# Reading a minibinder's interface with a GTPase-activating protein

An arginine at the end of a largely hydrophobic helix face marks this site on a GTPase-activating protein from Desulfuromonadales. Beside it runs an exposed strand edge.

Target: MAFKKILGRLVESVPGAKGAILADWEGESVDQVARMDDYELKVIGAHKGVILANLRDVVRRLEGSDLKEIVVTSAGMQIIIMPVTPEYFLVLTLDRSDALGRALFEARRCVVSLRDEIL

Starting minibinder: QKKREKHLILLLLLLLVPFLRYSGVYELTIVIEAKSKEAAEFIRDFFSEFPDDGDAEVDAERDRRGNYKFRFKFKAKSPEEFRKFFRDAKRRAQ

In silico complex, binder last:
Amino acid sequence: MAFKKILGRLVESVPGAKGAILADWEGESVDQVARMDDYELKVIGAHKGVILANLRDVVRRLEGSDLKEIVVTSAGMQIIIMPVTPEYFLVLTLDRSDALGRALFEARRCVVSLRDEIL
Amino acid sequence: QKKREKHLILLLLLLLVPFLRYSGVYELTIVIEAKSKEAAEFIRDFFSEFPDDGDAEVDAERDRRGNYKFRFKFKAKSPEEFRKFFRDAKRRAQ
């Protein structure tokens, strides 16, 4: 399966990346690459799936508008969330705030690669 | 319709509260692509209802097709002020 290779490339390309998850709207991990505890990463991903799906649906009711990304910042961690398809989203975690611009760039490229593999 | 949609957005933002409490969040950026000027104005109006006691930025960029990339960024001095911001928004949505 090419997902782990695609996610691995993302994690390797982003300074301070701690993990990346391709997840469904129920929060189940389709695949992941972690430089942190796998269970902790899975818990992070699980919470985003349900919330992202609901938020995306509400935003789309605004005349077909679309949710493009969410960035959540907490002490010692940034979490980037990007829809990949209506059924899947990407979560990327990193611990370096000065790498956010690079992380967003690489995550957008990763979304394209993931979409091509799924579709 | 538009008032109900504001309530739905506020309610879904409040679904982030358990996550925010868990992670100690103090900054949130949300990027939405609005497909019309009317949708962009609705989104801008929604975010203008947030209290002035935090740093909020709202930017809009228009492409050639008339789509707006609408970016909301909110930053608080602490996770508690961030959570207060969303509690206040929930109260106003009721």
């Amino acid at each position: 399966m090419a997902f782990k290779k695609i996610l691995g490339r993302l994690v390797e390309s982003v300074p301070g990346a701690k993990g990346a998850i391709l997840a469904d709207w129920e929060g189940e991990s389709v695949d992941q690459v972690a430089r942190m505890d796998d269970y902790e990463l899975k818990v992070i991903g699980a919470h985003k799936g349900v919330i992202l799906a609901n938020l995306r649906d509400v935003v789309r009711r605004l005349e077909g508008s679309d949710l493009k990304e969410i960035v959540v910042t907490s002490a010692g961690m940034q979490i980037i969330i990007m829809p990949v398809t209506p059924e899947y989203f990407l979560v990327l975690t990193l611990d370096r705030s000065d790498a956010l611009g690079r992380a967003l760039f690489e995550a957008r490229r990763c979304v394209v690669s993931l979409r091509d593999e799924i579709l | 319709q538009k008032k109900r949609e504001k309530h739905l957005i506020l309610l879904l933002l409040l679904l982030l509260v358990p996550f925010l409490r868990y992670s100690g969040v103090y900054e949130l950026t949300i990027v939405i692509e609005a497909k019309s000027k009317e949708a962009a104005e609705f989104i801008r109006d929604f975010f203008s209802e947030f209290p002035d006691d935090g740093d909020a930025e709202v930017d809009a960029e228009r492409d050639r097709r008339g789509n707006y990339k609408f970016r909301f960024k909110f930053k608080a001095k602490s996770p508690e002020e961030f959570r207060k911001f969303f509690r206040d928004a929930k109260r106003r949505a009721q």

The 94-residue binder lays helix 1 against the target's helix and pairs strand 1 with that edge. All structures and binding effects here come from computation, not laboratory tests. Each variant modifies the reference, meaning the best design so far. Substituted residues belong to the binder, and the partners they touch to the target.

## 1. I9Y+F19M+Y26H+E38K

Binder Ile9 touches Val58; Phe19 meets Lys48, Val72 and Ile79; Tyr26 pairs with Thr73; and Glu38 sits near like-charged Glu63. How do these substitutions affect binding?

Predicted binding is essentially unaltered, so the reference stays. Tyr9 loses contact, Met19 moves to Ile51 and Ile70, His26 keeps the pairing, and Lys38 grazes Glu63. Gains and losses may cancel.

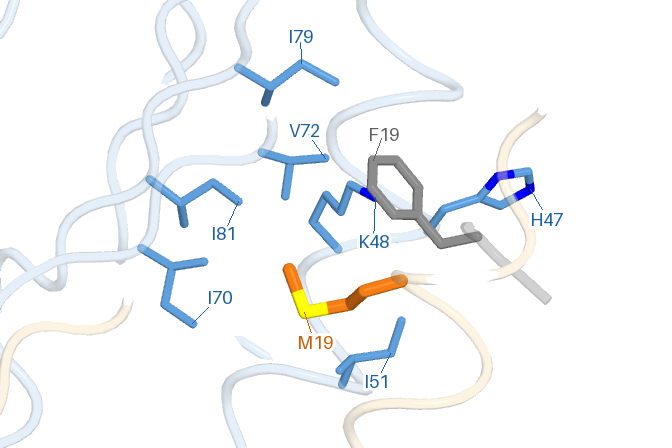
F19M, old side chain gray and new orange, with target residues including Ile51, Ile70 and Val72 in blue. The close-ups each come from a single predicted structure, whose polar contacts are dashed; some don't hold up in repeat predictions, and the text doesn't count them.

## 2. L16W+G24L+T29H+I32R

Binder Leu16 touches Ile51, Gly24 skims Ser74, Thr29 pairs with Val71, and Ile32 rests on Val59. Does replacing them raise, lower or preserve binding?

It sharply lowers predicted binding. No reliable pose emerges, so contacts cannot identify a culprit.

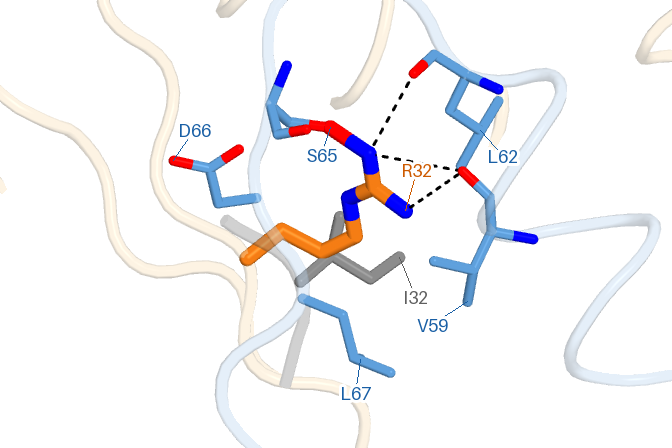
I32R with target Val59, Leu62 and Leu67.

## 3. L11E+S23D+Y26S+A34I

Binder Leu11 lacks a steady partner, Ser23 and Ala34 are peripheral, and Tyr26 lies against Thr73 and Ser74. Gain, loss or no real change?

A predicted gain, making this the reference. Glu11 touches Val58 and forms a salt bridge with Arg61, Ser26 retains only the backbone bond to Thr73, and Asp23 and Ile34 stay peripheral. The charge pair may help, but is not tested alone.

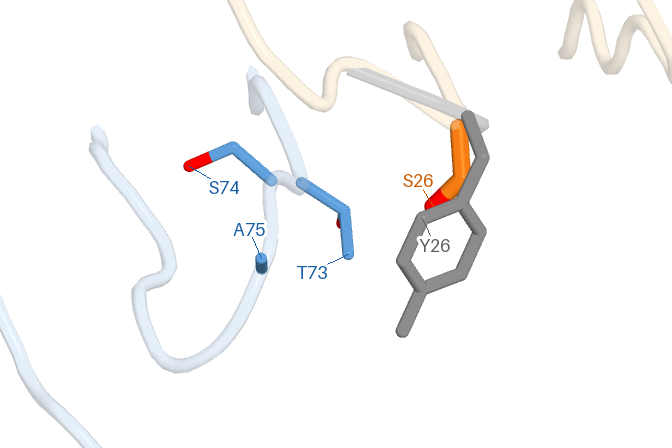
Y26S with target Thr73, Ser74 and Ala75.

## 4. S26T

In strand 1, Ser26 hydrogen-bonds to Thr73, backbone to backbone. Does threonine weaken or strengthen the association?

It greatly strengthens the modelled association and is carried forward. Thr26 only brushes Val72 and Thr73, but the pose shifts, bringing binder Ile9, Leu12 and Leu15 onto Val58, Asn54 and Ile51. Threonine's preference for strands may matter more than its direct contacts.

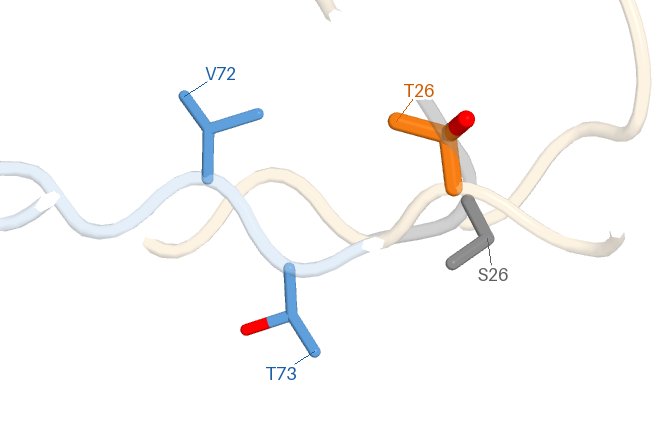
S26T with target Val72 and Thr73.

## 5. Q1S+T26S

Terminal Gln1 has no steady partner, and Thr26 brushes Val72 and Thr73. How do serines affect the bound state?

They strongly destabilise it in the prediction. Ser1 stays free, while Ser26 bonds to Thr73 and the newly gained helix contacts disappear. The reversal at position 26 is probably responsible.

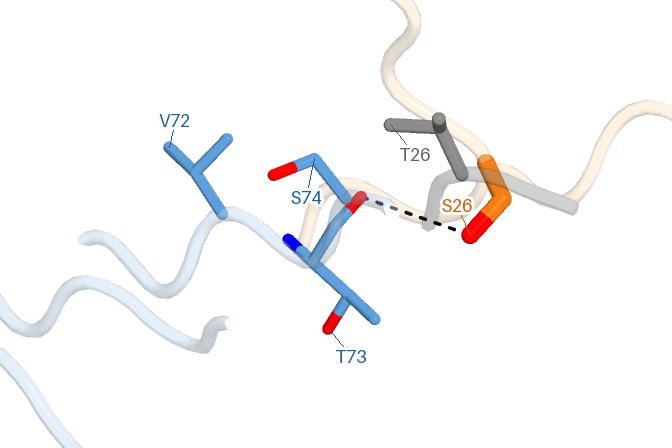
T26S with target Val72, Thr73 and Ser74.

## 6. E5V+L8H+I9D+E38Q

Binder Glu5 forms a salt bridge with Arg61, Leu8 and Ile9 cover Val58, and Glu38 neighbours Glu63. What happens to binding?

Predicted binding suffers badly. The pose shifts, Asp9 scarcely reaches Leu62, and the other new residues lack steady contacts. Losing the bridge and placing polar groups against a hydrophobic face are both plausible causes.

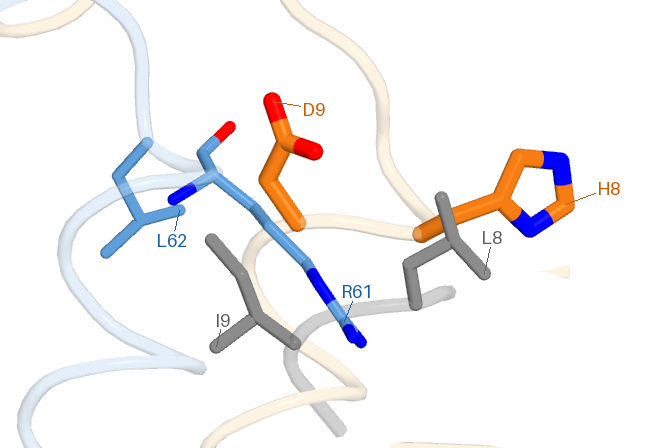
I9D+L8H near target Arg61 and Leu62, with the old binder overlaid on the new pose.

## 7. L8I+T26S

Consider Leu8, against Val58, and Thr26, lightly touching Val72 and Thr73. Do these substitutions raise, lower or preserve binding?

They lower computed binding greatly. Ile8 spans Val58, Arg61 and Leu62, and Ser26 pairs with Thr73. The same helix contacts vanish as in variant 5, again implicating serine.

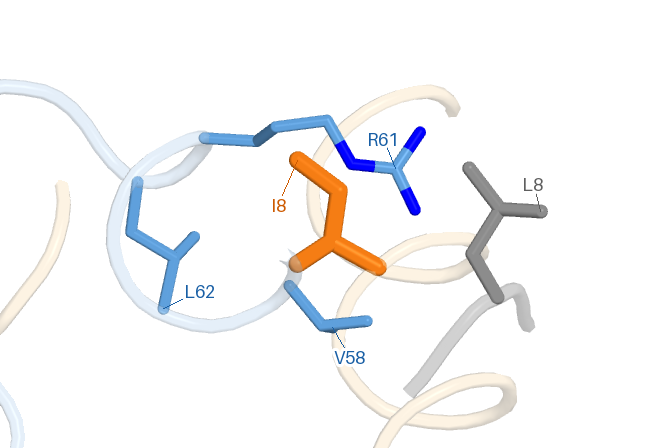
L8I near target Val58, Arg61 and Leu62, with the old binder overlaid on the new pose.

## 8. I32V

Say we shorten strand 1's Ile32, which rests on Val59. Gain, loss or no real change?

A large predicted loss. Val32 still reaches Val59, but the pose shifts and binder Leu8 and Ile9 leave Val58. Isoleucine's extra carbon may be needed for a snug fit.

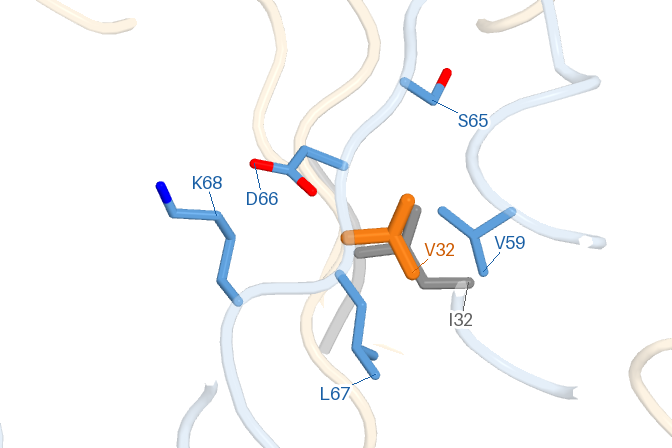
I32V with target Val59 and Leu67.

## 9. L20F+A39I

Helix 1's Leu20 touches Val72, and helix 2's Ala39 touches Leu62. Does enlarging both weaken or strengthen the association?

It strengthens the predicted association, and this becomes the reference. Phe20 loses steady contact, Ile39 reaches Leu62 and Glu63, and a shifted pose brings binder Arg4 and Leu8 to Arg61. Fuller coverage of the target's loop may help, though neither substitution is isolated.

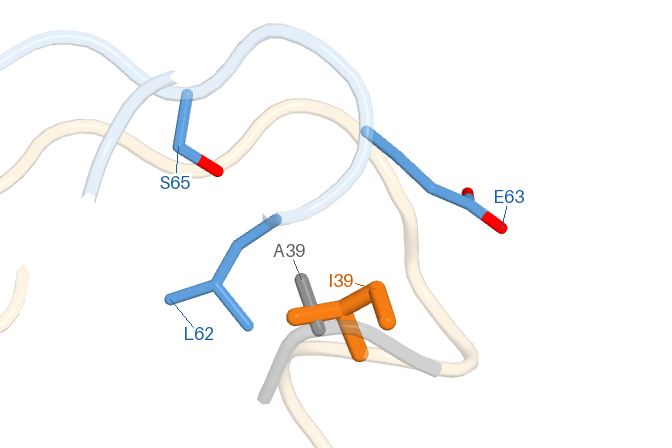
A39I with target Leu62, Glu63 and Ser65.

## 10. L8W+V31L+I32T+I39L

Binder Leu8 and Ile39 share Leu62, Val31 pairs with Lys68 and Glu69, and Ile32 meets Val59. How does the bound state respond?

The modelled complex is greatly destabilised. Trp8 spreads over Val58, Val59 and Leu62, Leu31 and Thr32 keep their partners, and Leu39 loses Glu63. Polar threonine against Val59 is one suspect.

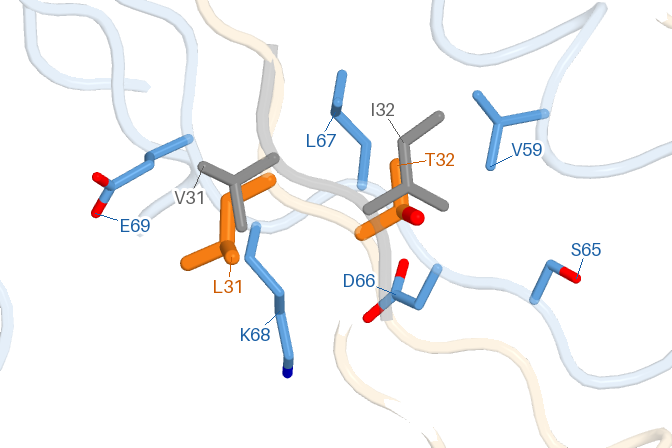
V31L+I32T with target Val59, Lys68 and Glu69.

## 11. I32V+E33R

Binder Ile32 touches Val59, while Glu33 lies against Lys68 and near like-charged Asp66. What is the effect on binding?

Predicted binding suffers heavily. Val32 touches Val59 and Leu67, and Arg33 forms a salt bridge with Asp66 but approaches positive Lys68. Given variant 8, valine could explain the loss.

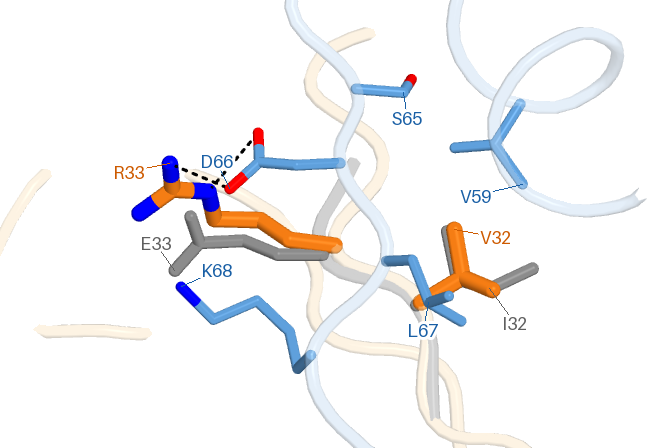
E33R+I32V with target Val59, Asp66 and Lys68.

## 12. L15F+L28P

Consider helix 1's Leu15, on Asn54 and Val58, and strand 1's Leu28, on Val72. Is binding raised, lowered or preserved?

It is expected to fall steeply. Both new residues hardly reach the target, and binder Glu11 loses its bridge to Arg61 as the pose shifts. Proline, lacking a backbone NH, may disrupt the strand.

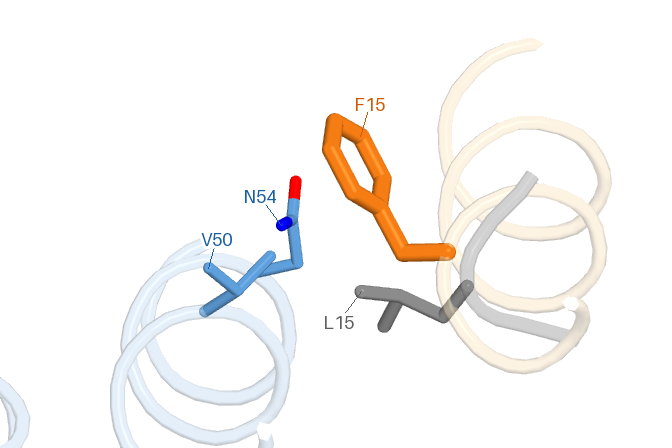
L15F near target Val50 and Asn54, with the old binder overlaid on the new pose.

## 13. L8I+I43A

Say we replace Leu8, which touches Arg61 and Leu62, and helix 2's Ile43, which has no steady partner. Gain, loss or no real change?

A predicted loss. Ile8 adds Val58 and Ala43 stays out of contact, but binder Ser36 loses its hydrogen bond to Glu63. Alanine might weaken the binder's own core.

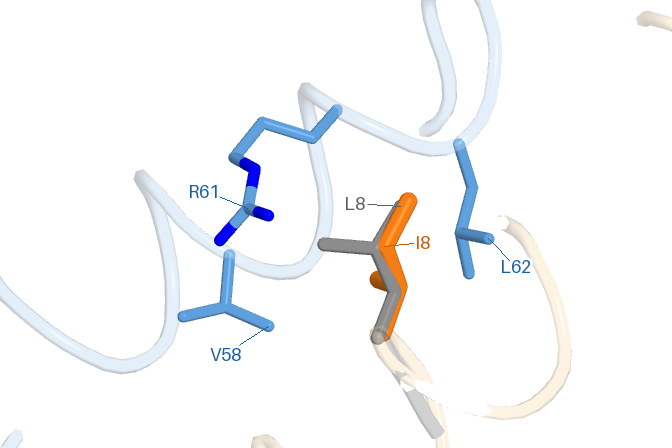
L8I with target Val58, Arg61 and Leu62.

## 14. L28I+E33W

Binder Leu28 rests on Val72, while Glu33 pairs with Asp66 and touches Lys68. Does this variant weaken or strengthen the association?

It weakens the computed association. Trp33 keeps both partners, but Ile28 leaves Val72, perhaps because branching near the backbone fits less well there.

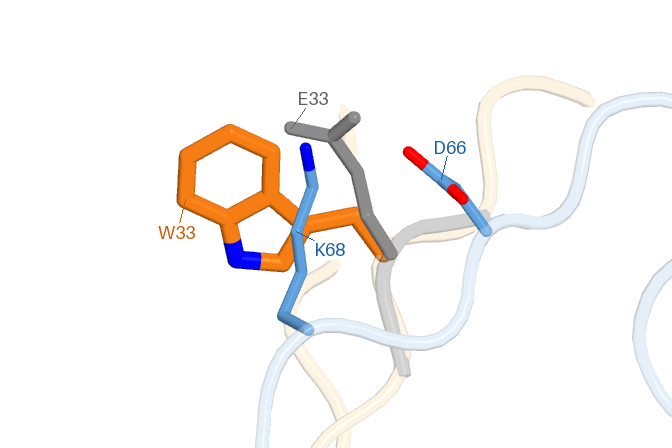
E33W with target Asp66 and Lys68.

## 15. L15V+L16M

In helix 1, Leu15 touches Asn54 and Val58, and Leu16 touches Leu55. What is the impact on the bound state?

Its predicted stability is about the same, and the reference stays. Met16 loses contact, but Val15 covers Leu55 and Val58, and binder Ile30 also reaches Leu55. Neighbouring hydrophobic groups apparently compensate.

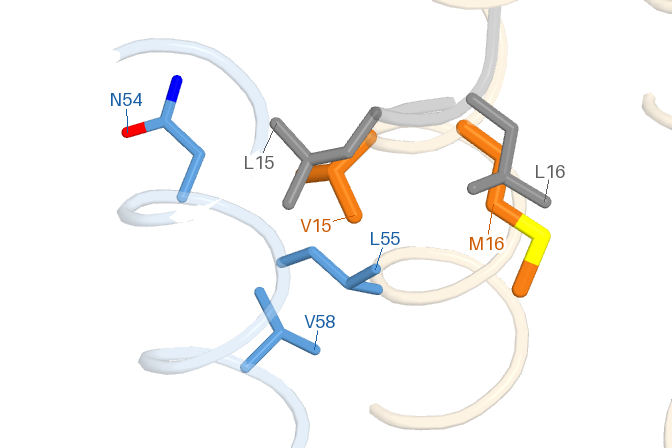
L15V+L16M with target Asn54, Leu55 and Val58.

## 16. T29K+I32M

Along strand 1, Thr29 pairs with Val71 and Ile32 meets Val59. How does binding fare with longer side chains?

Predicted binding suffers greatly. Lys29 keeps the pairing and adds a salt bridge with Glu69, while Met32 trades Val59 for Leu67. Losing isoleucine's fit may outweigh the new charge pair.

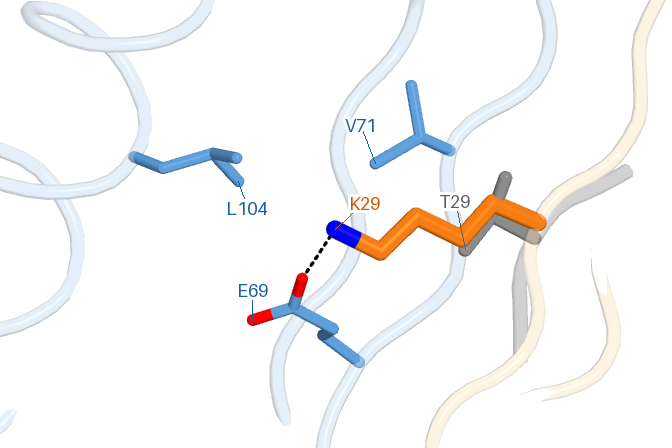
T29K with target Glu69, Val71 and Leu104.

## 17. K35E

Consider the binder's loop residue Lys35, which skims Gly64 and Ser65. Does reversing its charge raise, lower or preserve binding?

It sharply lowers predicted binding. Glu35 gains a backbone bond to Gly64, but binder Ser36 loses its bond to Glu63. Extra negative charge may suit this region poorly, given the target's Glu63 and Asp66.

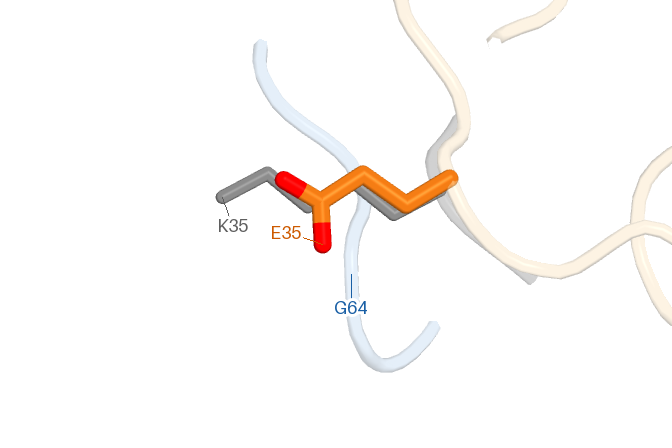
K35E with target Gly64.

## What the predictions favour

The best design is variant 9, with far better predicted binding than the start. It carries L11E+L20F+S23D+Y26T+A34I+A39I.

Final sequence: QKKREKHLILELLLLLVPFFRYDGVTELTIVIEIKSKEIAEFIRDFFSEFPDDGDAEVDAERDRRGNYKFRFKFKAKSPEEFRKFFRDAKRRAQ

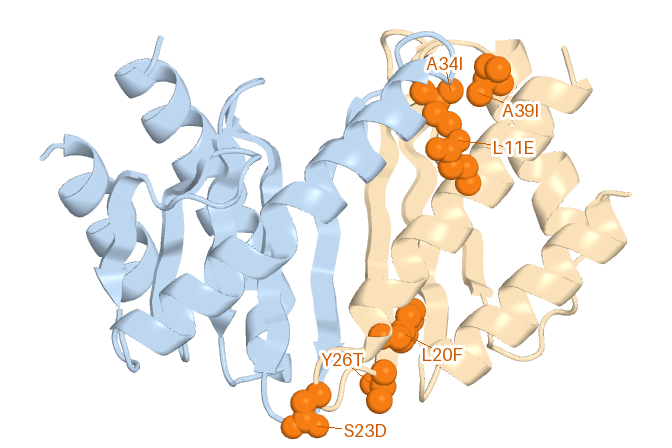
The final complex, target pale blue and binder pale orange, with side chains changed from the start as orange spheres.

The predictions favour a binder whose residues 26 to 33 pair with the target's strand from Thr73 to Asp66. The clearest side-chain preferences are threonine over serine at 26, isoleucine at 32 against target Val59, and lysine over glutamate at 35.

Hydrophobic binder residues at 8, 12, 15, 16 and 19 cover the target's helix, with some latitude at 15 and 16. Binder Glu11 beside Arg61, Leu28 on Val72 and Ile39 on Leu62 also appear suitable, though that evidence comes from combined substitutions.

The predictions argue against replacing binder Ile32 and, less certainly, against polar residues at 8 and 9, proline in strand 1, or alanine at 43. An added salt bridge or hydrogen bond does not ensure better modelled binding when the surrounding fit changes.